The site on this archaeal nucleoside triphosphate pyrophosphatase poses a mixed chemical problem. Acidic and polar side chains lie next to exposed hydrophobic ones, so an antibody Fv must cover a nonpolar surface while finding partners for the charged groups around it. All structures and outcomes described here are predicted by computation, and none has been measured.

Target sequence: MQVWLASASERRAQLLKEFGFQVKAEALHEHQEIRKCGFTVSQMVKSICTSKVDSAIKEWPSTFDGIAIVADTLVQDPDDAHLALGQPEDEYSAVAVLSRLSGRRHAVWSATALISKTIIEGDGEELLISPGWYAKIWLERALVEIEDLGAHALDDLVSSGSWRGKAGGYDMAGAISEYSQLVDGNEMVVLGLATGAIQTLYEITGVNPSE

Starting Fv: VH: DVQLQESGPSLVKPSQTLSLTCSVTGDLDYGGGLSWIRKFPGNRLEYMGYVSYRQKTYYNPSLKSRISITRDTSKNQYYLDLNSVTTEDTATYYCANKRMQYWGQGTLVTVSA VL: DIVLTQSPATLSVTPGNSVSLSCRASQSLGLDLHWYQQKSHESPRLLIKYLMMLESGIPSRFRGRGRGTRFRLSINSVETEDFGMYFCQQNNNLNLTFGGGTKLEIK

A model of the two together, with the target as the first chain:
Amino acid sequence: MQVWLASASERRAQLLKEFGFQVKAEALHEHQEIRKCGFTVSQMVKSICTSKVDSAIKEWPSTFDGIAIVADTLVQDPDDAHLALGQPEDEYSAVAVLSRLSGRRHAVWSATALISKTIIEGDGEELLISPGWYAKIWLERALVEIEDLGAHALDDLVSSGSWRGKAGGYDMAGAISEYSQLVDGNEMVVLGLATGAIQTLYEITGVNPSE
Amino acid sequence: DVQLQESGPSLVKPSQTLSLTCSVTGDLDYGGGLSWIRKFPGNRLEYMGYVSYRQKTYYNPSLKSRISITRDTSKNQYYLDLNSVTTEDTATYYCANKRMQYWGQGTLVTVSA
Amino acid sequence: DIVLTQSPATLSVTPGNSVSLSCRASQSLGLDLHWYQQKSHESPRLLIKYLMMLESGIPSRFRGRGRGTRFRLSINSVETEDFGMYFCQQNNNLNLTFGGGTKLEIK
């Protein structure tokens, strides 16, 4: 069964490949708006991922007869469950975000949805979408601790550029790995995928290991 | 390539401190970090804890009052100190990288009067 | 602590046959279940990480599966080099634990 990863994330593509899935990665062309106004970070990430389901249906290749995956990941402020620490716009913002996480524990939320023209069986939440389409969504949390970052560590992280394009200004598999620890939950959530979705995809496709 | 090798005494008396060294050749993955694991007689494995490249430690709660894991930044060596040992600390001790992909050969430590 | 219970304690098999080893957790682990092999006089060797992902260099006759609290390691067509101890391990929290092991031995 063919899998379409509707994401620009190289990390997500690499993870799915390491699990043994045959994945075609093609990012969505439609921009996703962050929905806020009273939403918690967990509600925001689910809302964004749900919007990506709608976009994937619109952009669905006419000959594709497999399963599509959409995902979103947000880093929650250590003190405020309604504040998502987004992608820093410049080096000053990167310093501010990393300083905010320094010496603290924070939640990372990942939503992942599977989309198909056939019924998807599994434990995910069923999404009510257009007739003839089926989607399930998983919402999962991880807890990450960042060590106290001194001025030297902050400068190294920012100058490395590892913060660019990353929610919360970091990639746990990147330069910050020396300063970060997974305290609770699954590393896949921090890297950008809900584990329930991965496991359901495995059960549907029967892949791993492929012969 | 990464190689790890444990060294230290094979016999320690009760109430003393067990001190082991892990020598590392090559680079550890994911920013460096080293775990200690022990295997008791009867094949039971116990994760003891780790130390990060930046000296942050995580210890098994059952050992937290007795264990110290440290790094010598100049020698690429890691140390395990286990205080106040008893005969129940007799085990084969292993060092491994943080994700336990690479393991040392192991060293048997017997705690006996 | 998260308790991992492995069964059977010992499994005797003739080379060429297939086997399945069980690991049960005291709580749901998601994908945080890993498998190690330890042969006589050797150190533990990581076989499978994150439930089903084969470590580099591990033969495809090894397969991990499971969900929730119940997990299995399958070995299709056991070879003589496969005999030894097998351990499951979890990292669903910082207090990592191992199962008690299953000894795979020649019949």

Numbering runs sequentially along each chain rather than following an antibody scheme. Binder residues are marked heavy or light, and all other residues belong to the target. Each candidate is made from the incumbent, the best design so far, and compared with it.

## Candidate 1: heavy Y58R

Heavy Y58R outperforms the starting design in silico and becomes the incumbent. In CDR-H2, heavy Tyr58 rests against the target's strand residue Gln181, whereas arginine forms a hydrogen bond with it. A flexible donor plausibly suits this amide better than an aromatic ring does. The gain comes even though light Leu31 loses contact with Phe19.

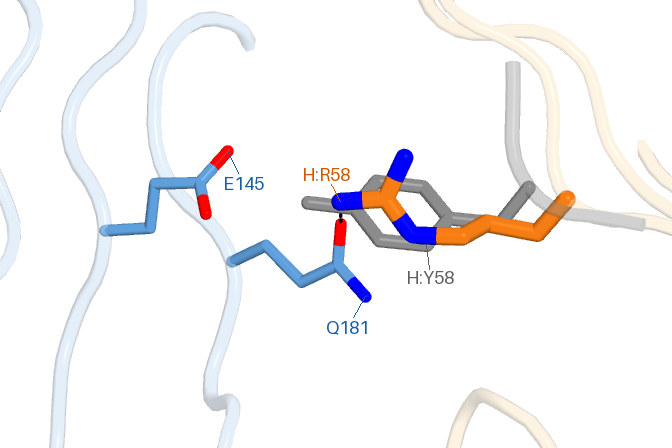
Heavy Y58R is shown near Glu145 and Gln181, with the old side chain in gray, the new one in orange and target residues in blue. Each close-up shows one of several predicted models, with close polar atoms joined by dashes; the text follows the consensus of the predictions, so the two can differ.

## Candidate 2: heavy Y30W, light L31N

Heavy Y30W with light L31N is strongly disfavored by the calculation. Heavy Tyr30 in CDR-H1 only grazes Ala173, Gly174 and Ser177, while light Leu31 in CDR-L1 sits against Thr195 and Ile198. The candidate has no reliably predicted binding mode, so its new contacts are unknown. Either the larger ring or an amide on a largely nonpolar patch could be responsible.

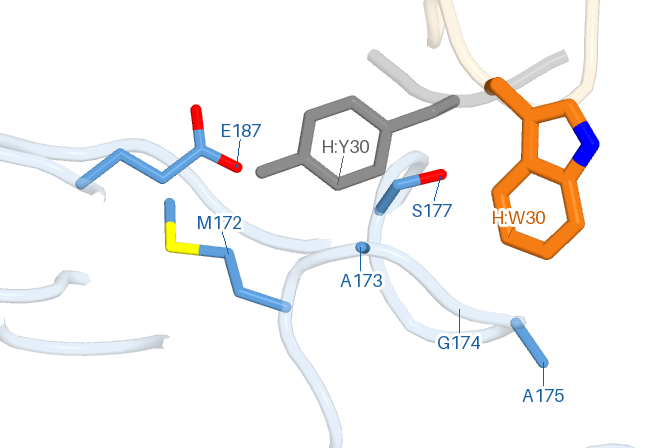
Heavy Y30W is shown with target residues including Ala173, Gly174 and Ser177.

## Candidate 3: heavy R54K, light Y50T

With heavy R54K and light Y50T, the design underperforms by a wide margin in silico. In the incumbent, heavy Arg54 forms a salt bridge with Glu147 and touches Tyr179, and light Tyr50 in CDR-L2 covers Phe19 and Met188 while hydrogen-bonding to Glu187. Again the placement of the Fv is uncertain. Lysine keeps the charge, so losing the tyrosine seems the likelier cause, although this pair cannot establish that.

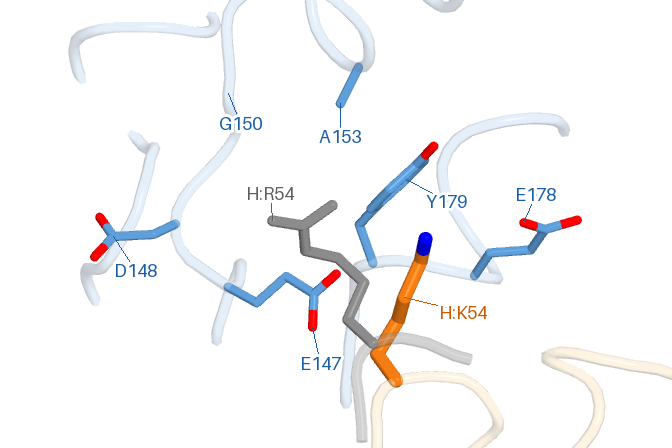
Heavy R54K is shown with target residues including Glu147 and Tyr179.

## Candidate 4: light M52L

Light M52L performs about as well as the incumbent and is not kept. Leucine lies against Phe19 and Tyr202 just as methionine does, suggesting that this aromatic patch accepts either hydrophobic side chain. Elsewhere, heavy Arg58 loses its hydrogen bond to Gln181.

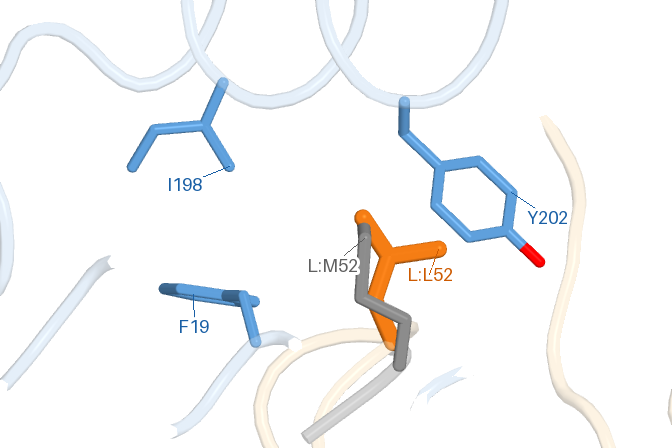
Light M52L is shown beside Phe19, Ile198 and Tyr202.

## Candidate 5: heavy G31N, heavy R54G, light M52L

The combination of heavy G31N, heavy R54G and light M52L is favored by the calculation, and all three edits are carried forward. Heavy position 31 gives up a backbone hydrogen bond to Ser177, heavy position 54 gives up its Glu147 salt bridge and Tyr179 contact, and light Leu52 retains both aromatic neighbors.

The gains appear elsewhere: heavy Lys98 bonds to the Ser177 backbone, and light Leu31 regains Phe19. Since light M52L alone is neutral, the heavy edits may let the Fv settle differently, but neither can be credited individually.

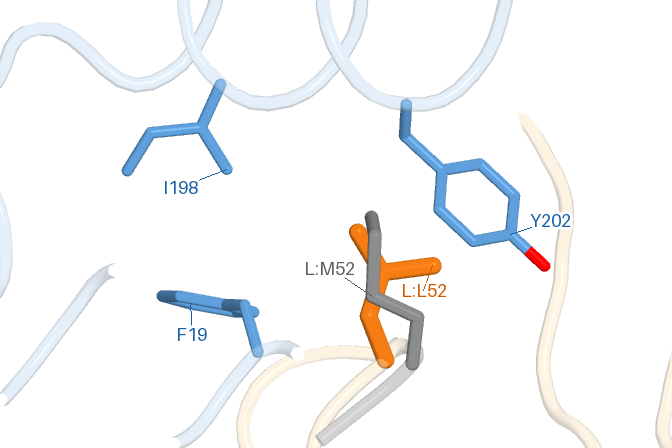
Light M52L is shown with Phe19, Ile198 and Tyr202.

## Candidate 6: heavy K56T, heavy R58Q, light L31V

Together, heavy K56T, heavy R58Q and light L31V underperform in silico. Heavy Thr56 trades a salt bridge with Glu145 for a hydrogen bond to Glu147, and heavy Gln58 scarcely reaches Gln181. Light Val31 exchanges Phe19 and Ile198 for Met188, Gln199 and a backbone bond to Asn186. New hydrogen bonds from light Asp32 and light Asn92 apparently do not make up for the lost charges and shorter side chains.

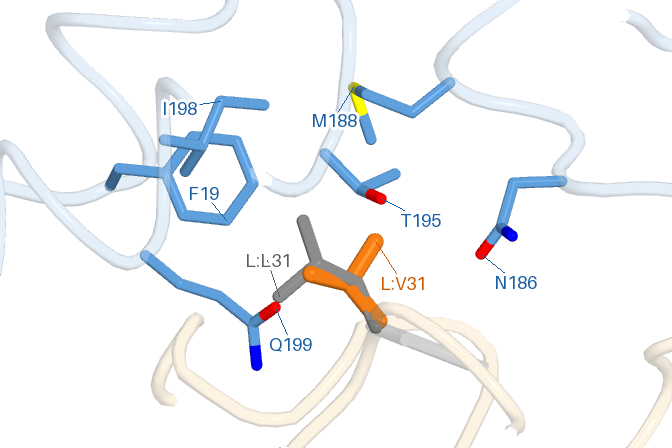
Light L31V is shown among Phe19, Asn186, Met188, Thr195, Ile198 and Gln199.

## Candidate 7: heavy K98S

The calculation disfavors heavy K98S. In CDR-H3, heavy Lys98 donates hydrogen bonds to the backbones of Ser177 and Ser180, while serine makes no stable contact. The position appears to need the reach of lysine, whose ammonium group pairs well with carbonyl oxygens.

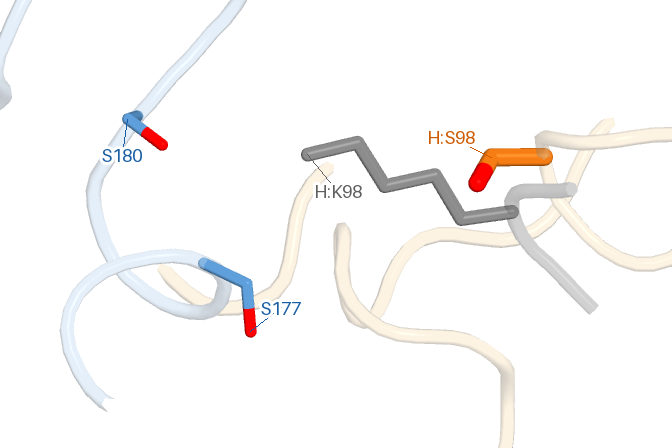
Heavy K98S is shown near Ser177 and Ser180.

## Candidate 8: heavy G32K

Heavy G32K outperforms the incumbent in silico and replaces it. The glycine in CDR-H1 has no lasting contact, whereas lysine lies along Glu178 and bonds to it through the binder's backbone. Heavy Tyr30 gains a backbone bond to the same glutamate. Positive charge may help in this acidic neighborhood, but the modelled gain consists of packing and hydrogen bonds, with no salt bridge.

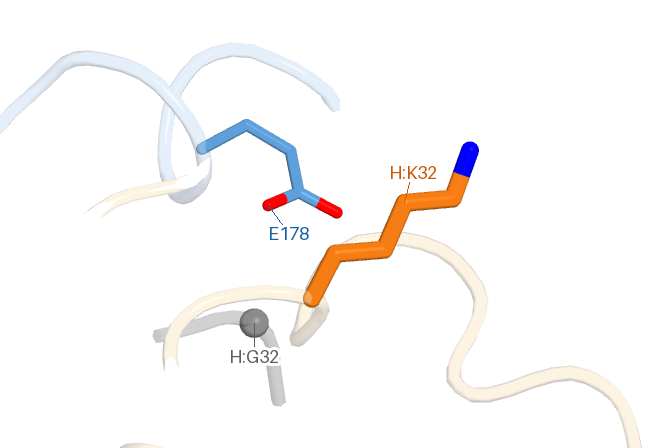
Heavy G32K is shown beside Glu178.

## Candidate 9: heavy G54N

Heavy G54N is disfavored by the calculation. Glycine only brushes Glu147, while asparagine hydrogen-bonds to it and touches Tyr179. However, heavy Tyr30 loses its backbone bond to Glu178. A side chain here may shift the neighboring loop, at a cost that outweighs the local gains.

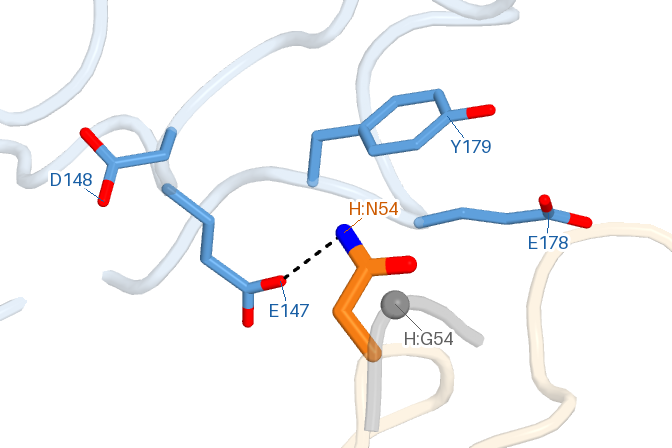
Heavy G54N is shown with Glu147, Asp148, Glu178 and Tyr179.

## Candidate 10: light G30L, light D32T, light M53K

The candidate carrying light G30L, D32T and M53K underperforms severely in silico. Light Leu30 adds a backbone bond to Asn186, and light Thr32 stays as marginal there as the aspartate. Light Lys53 forms a salt bridge with Glu18 but gives up the methionine's contact with Phe19. Heavy Tyr30 loses its Glu178 bond, and light Tyr50 no longer presses against Glu187. Trading hydrophobic cover for an ion pair may be costly, though the edits are not separated.

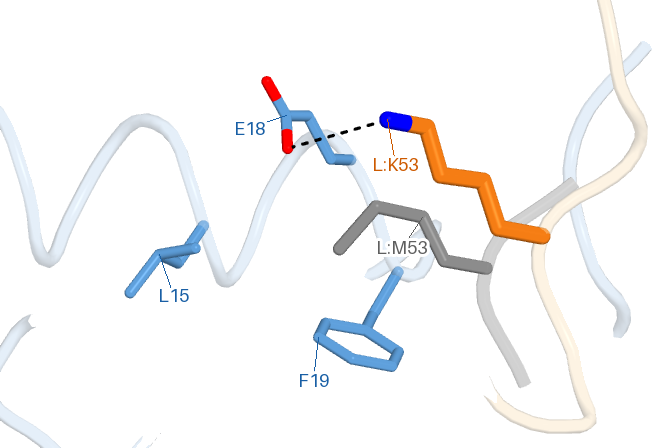
Light M53K is shown near Leu15, Glu18 and Phe19.

## Candidate 11: heavy N31S, heavy S52T, light G30L

Heavy N31S, heavy S52T and light G30L are together strongly disfavored by the calculation. Heavy Thr52 preserves the hydrogen bond to Glu147, and light Leu30 again bonds to Asn186. Heavy position 31, however, loses the backbone bond it has acquired to Glu178, and heavy Tyr30 lets go of Gly174, Ala175 and Glu178. A loosened CDR-H1 could explain the decline. Light G30L, common to this candidate and the previous one, is also suspect.

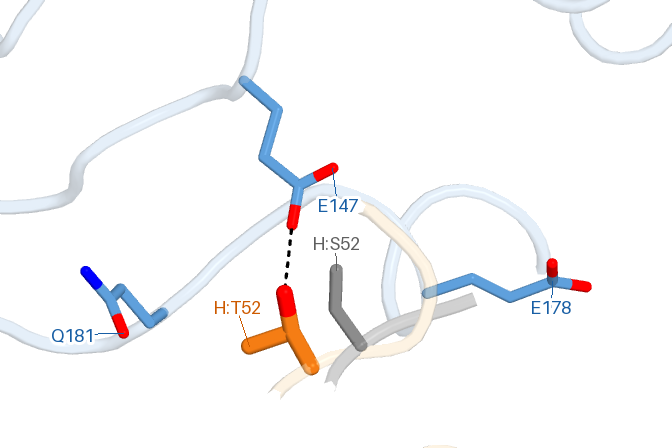
Heavy S52T is shown with Glu147, Glu178 and Gln181.

## Candidate 12: heavy G54D

Heavy G54D heavily underperforms the incumbent in silico. Unlike glycine, aspartate reaches Tyr179, but it also brings a negative charge close to Glu147. Heavy Tyr30 loses its Glu178 bond, and heavy Tyr53 loses Tyr179. Because the similarly sized asparagine costs less, charge repulsion probably adds to the penalty for replacing glycine.

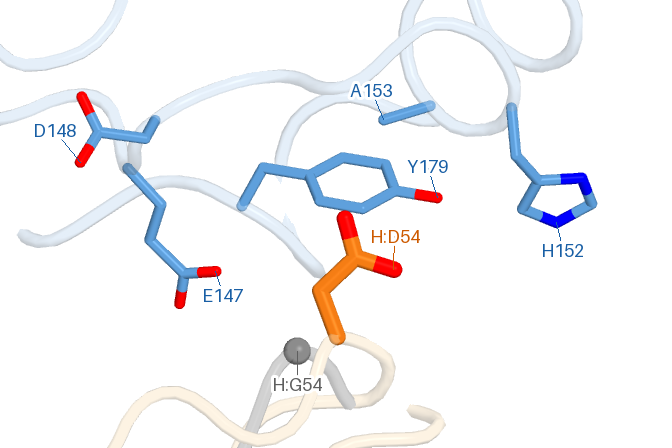
Heavy G54D is shown with target residues including Glu147, Asp148 and Tyr179.

## Candidate 13: heavy Y53S

The calculation disfavors heavy Y53S. The CDR-H2 tyrosine lies against Glu178 and Tyr179, whereas serine makes only a glancing contact with Glu178. Heavy Tyr30, Asn31 and Lys32 all lose their backbone bonds to that glutamate, which suggests that packing at this position helps hold CDR-H1 against the target.

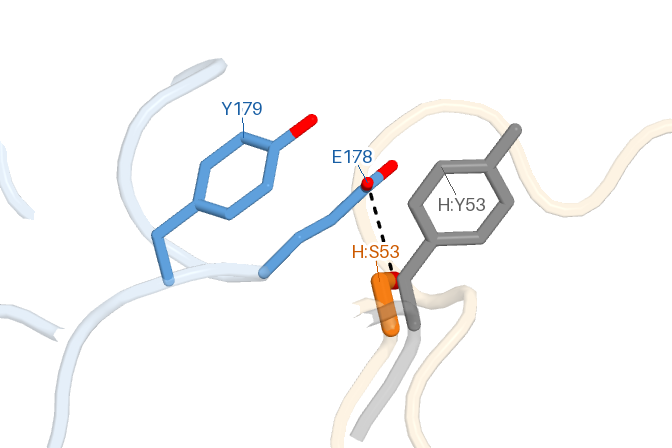
Heavy Y53S is shown beside Glu178 and Tyr179.

## Candidate 14: heavy Y50T, light D32L, light L94T

Combining heavy Y50T with light D32L and L94T gives a design that underperforms in silico. Heavy Tyr50 skims Gln181 and light Leu94 in CDR-L3 rests on it, but neither threonine keeps a stable contact. Light Leu32 fits more closely against Asn186, and light Asn93 gains Leu182 and Gly185. These additions seem insufficient to offset reduced cover of Gln181 and the loss, once more, of the bond between heavy Tyr30 and Glu178.

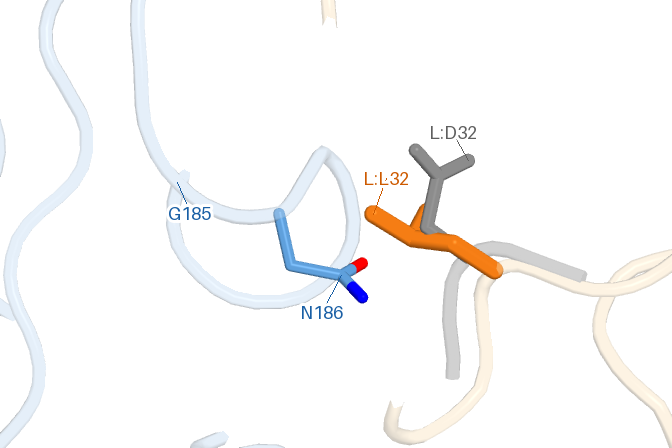
Light D32L is shown near Gly185 and Asn186.

## Candidate 15: light L31T, light N93Y

Light L31T with light N93Y is disfavored by the calculation. Like valine before it, light Thr31 gains Gln199 and a backbone bond to Asn186 while giving up Phe19 and Ile198. Light Tyr93 has only slight contact with Val183 and Asp184, where asparagine sits snugly against Asp184. Both edits give up packing, so either could account for the result.

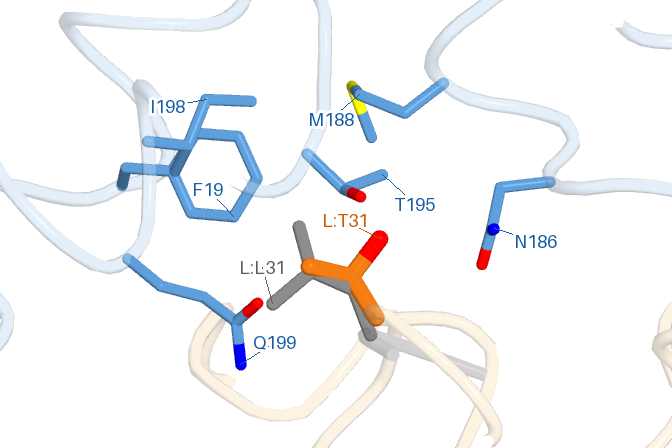
Light L31T is shown among Phe19, Asn186, Met188, Thr195, Ile198 and Gln199.

## Candidate 16: light Y50V

In silico, light Y50V underperforms by a large margin. Tyrosine contacts Phe19, Glu187 and Met188 and hydrogen-bonds to Glu187, while valine retains only Phe19. Light Leu31 also loses Phe19, and heavy Tyr30 loses its Glu178 bond. This single edit suggests that the site needs a large ring with a polar tip, consistent with the result for threonine in candidate 3.

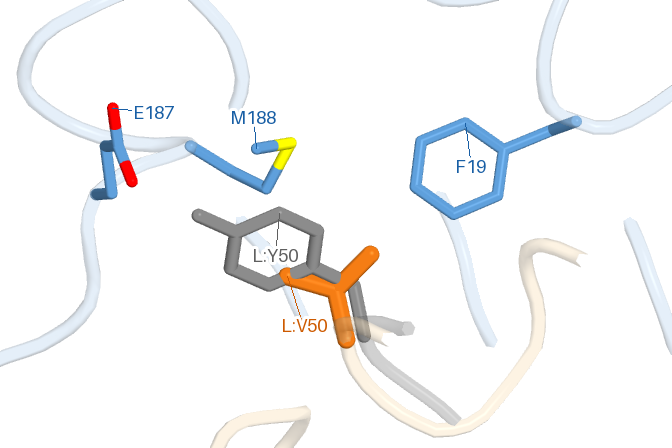
Light Y50V is shown with Phe19, Glu187 and Met188.

## Candidate 17: heavy L28S, heavy Y53P

Heavy L28S with heavy Y53P is favored by the calculation, and both edits are kept. Neither residue at heavy position 28 has a stable target contact. Heavy Pro53, unlike serine, preserves the packing against Glu178 and Tyr179. Heavy Tyr30 releases Gly174, Ala175 and Ser177, but heavy Asn31 now bonds to Asp156, and heavy Gly33 and Tyr50 bond to Glu178. Proline's compact, rigid ring may permit this rearrangement, although its effect is not isolated.

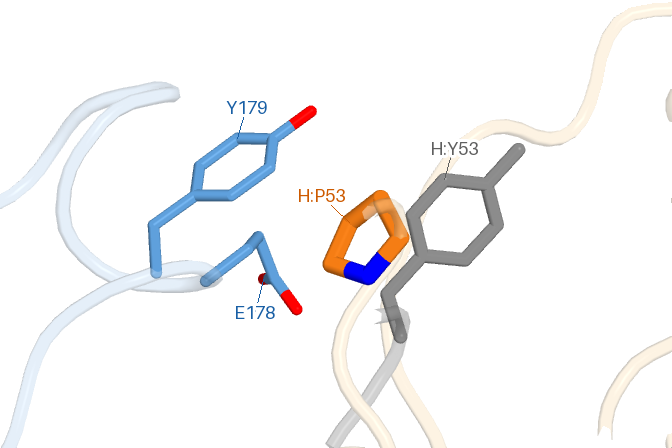
Heavy Y53P is shown beside Glu178 and Tyr179.

## The resulting design

Candidate 17 is the best design overall. It far outperforms the start in silico, and its interface is predicted with confidence. It carries heavy L28S, G31N, G32K, Y53P, R54G and Y58R, together with light M52L.

Final Fv: VH: DVQLQESGPSLVKPSQTLSLTCSVTGDSDYNKGLSWIRKFPGNRLEYMGYVSPGQKTRYNPSLKSRISITRDTSKNQYYLDLNSVTTEDTATYYCANKRMQYWGQGTLVTVSA VL: DIVLTQSPATLSVTPGNSVSLSCRASQSLGLDLHWYQQKSHESPRLLIKYLLMLESGIPSRFRGRGRGTRFRLSINSVETEDFGMYFCQQNNNLNLTFGGGTKLEIK

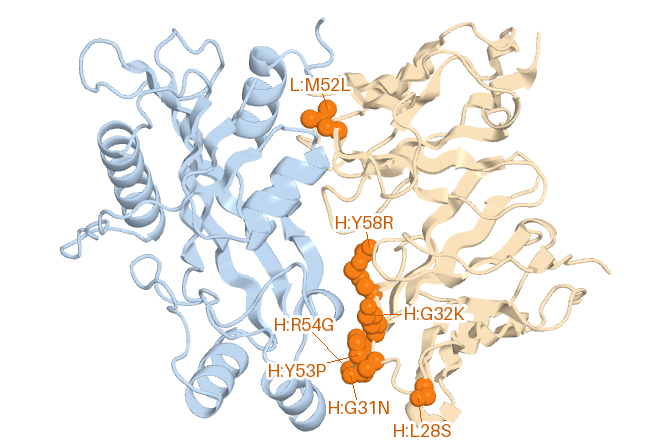
The final complex is shown with the target in pale blue, the binder in pale orange and the side chains that differ from the start as orange spheres.

## What the predictions favor

On the hydrophobic face around Phe19, the predictions favor substantial nonpolar side chains. The clearest case is light Tyr50, which covers Phe19, Met188 and Leu191 while bonding to Glu187. Light Leu31 spans Phe19 and Ile198, light position 52 accepts leucine or methionine, and light Met53 completes the cover. Support for light Leu31 and Met53 comes from combined edits and is less certain.

Along the stretch from Ser177 to Gln181, the predictions favor close packing and hydrogen-bond donors. These come from heavy Lys98 at the target backbone, heavy Lys32 and a ring at heavy position 53 against Glu178, and heavy Arg58 at Gln181. Glycine is preferred to asparagine or aspartate at heavy position 54. The final model also has salt bridges from heavy Arg99 to Glu187, light Arg63 to Glu211, and light Arg67 to Asp123 and Glu203, none of them tested by an edit.

The changes to avoid are shrinking light Tyr50 or heavy Lys98, placing serine at heavy position 53, and putting an acid next to Glu147. A new hydrogen bond or salt bridge does not by itself improve predicted binding, particularly when it comes with lost contacts at Phe19 or Glu178.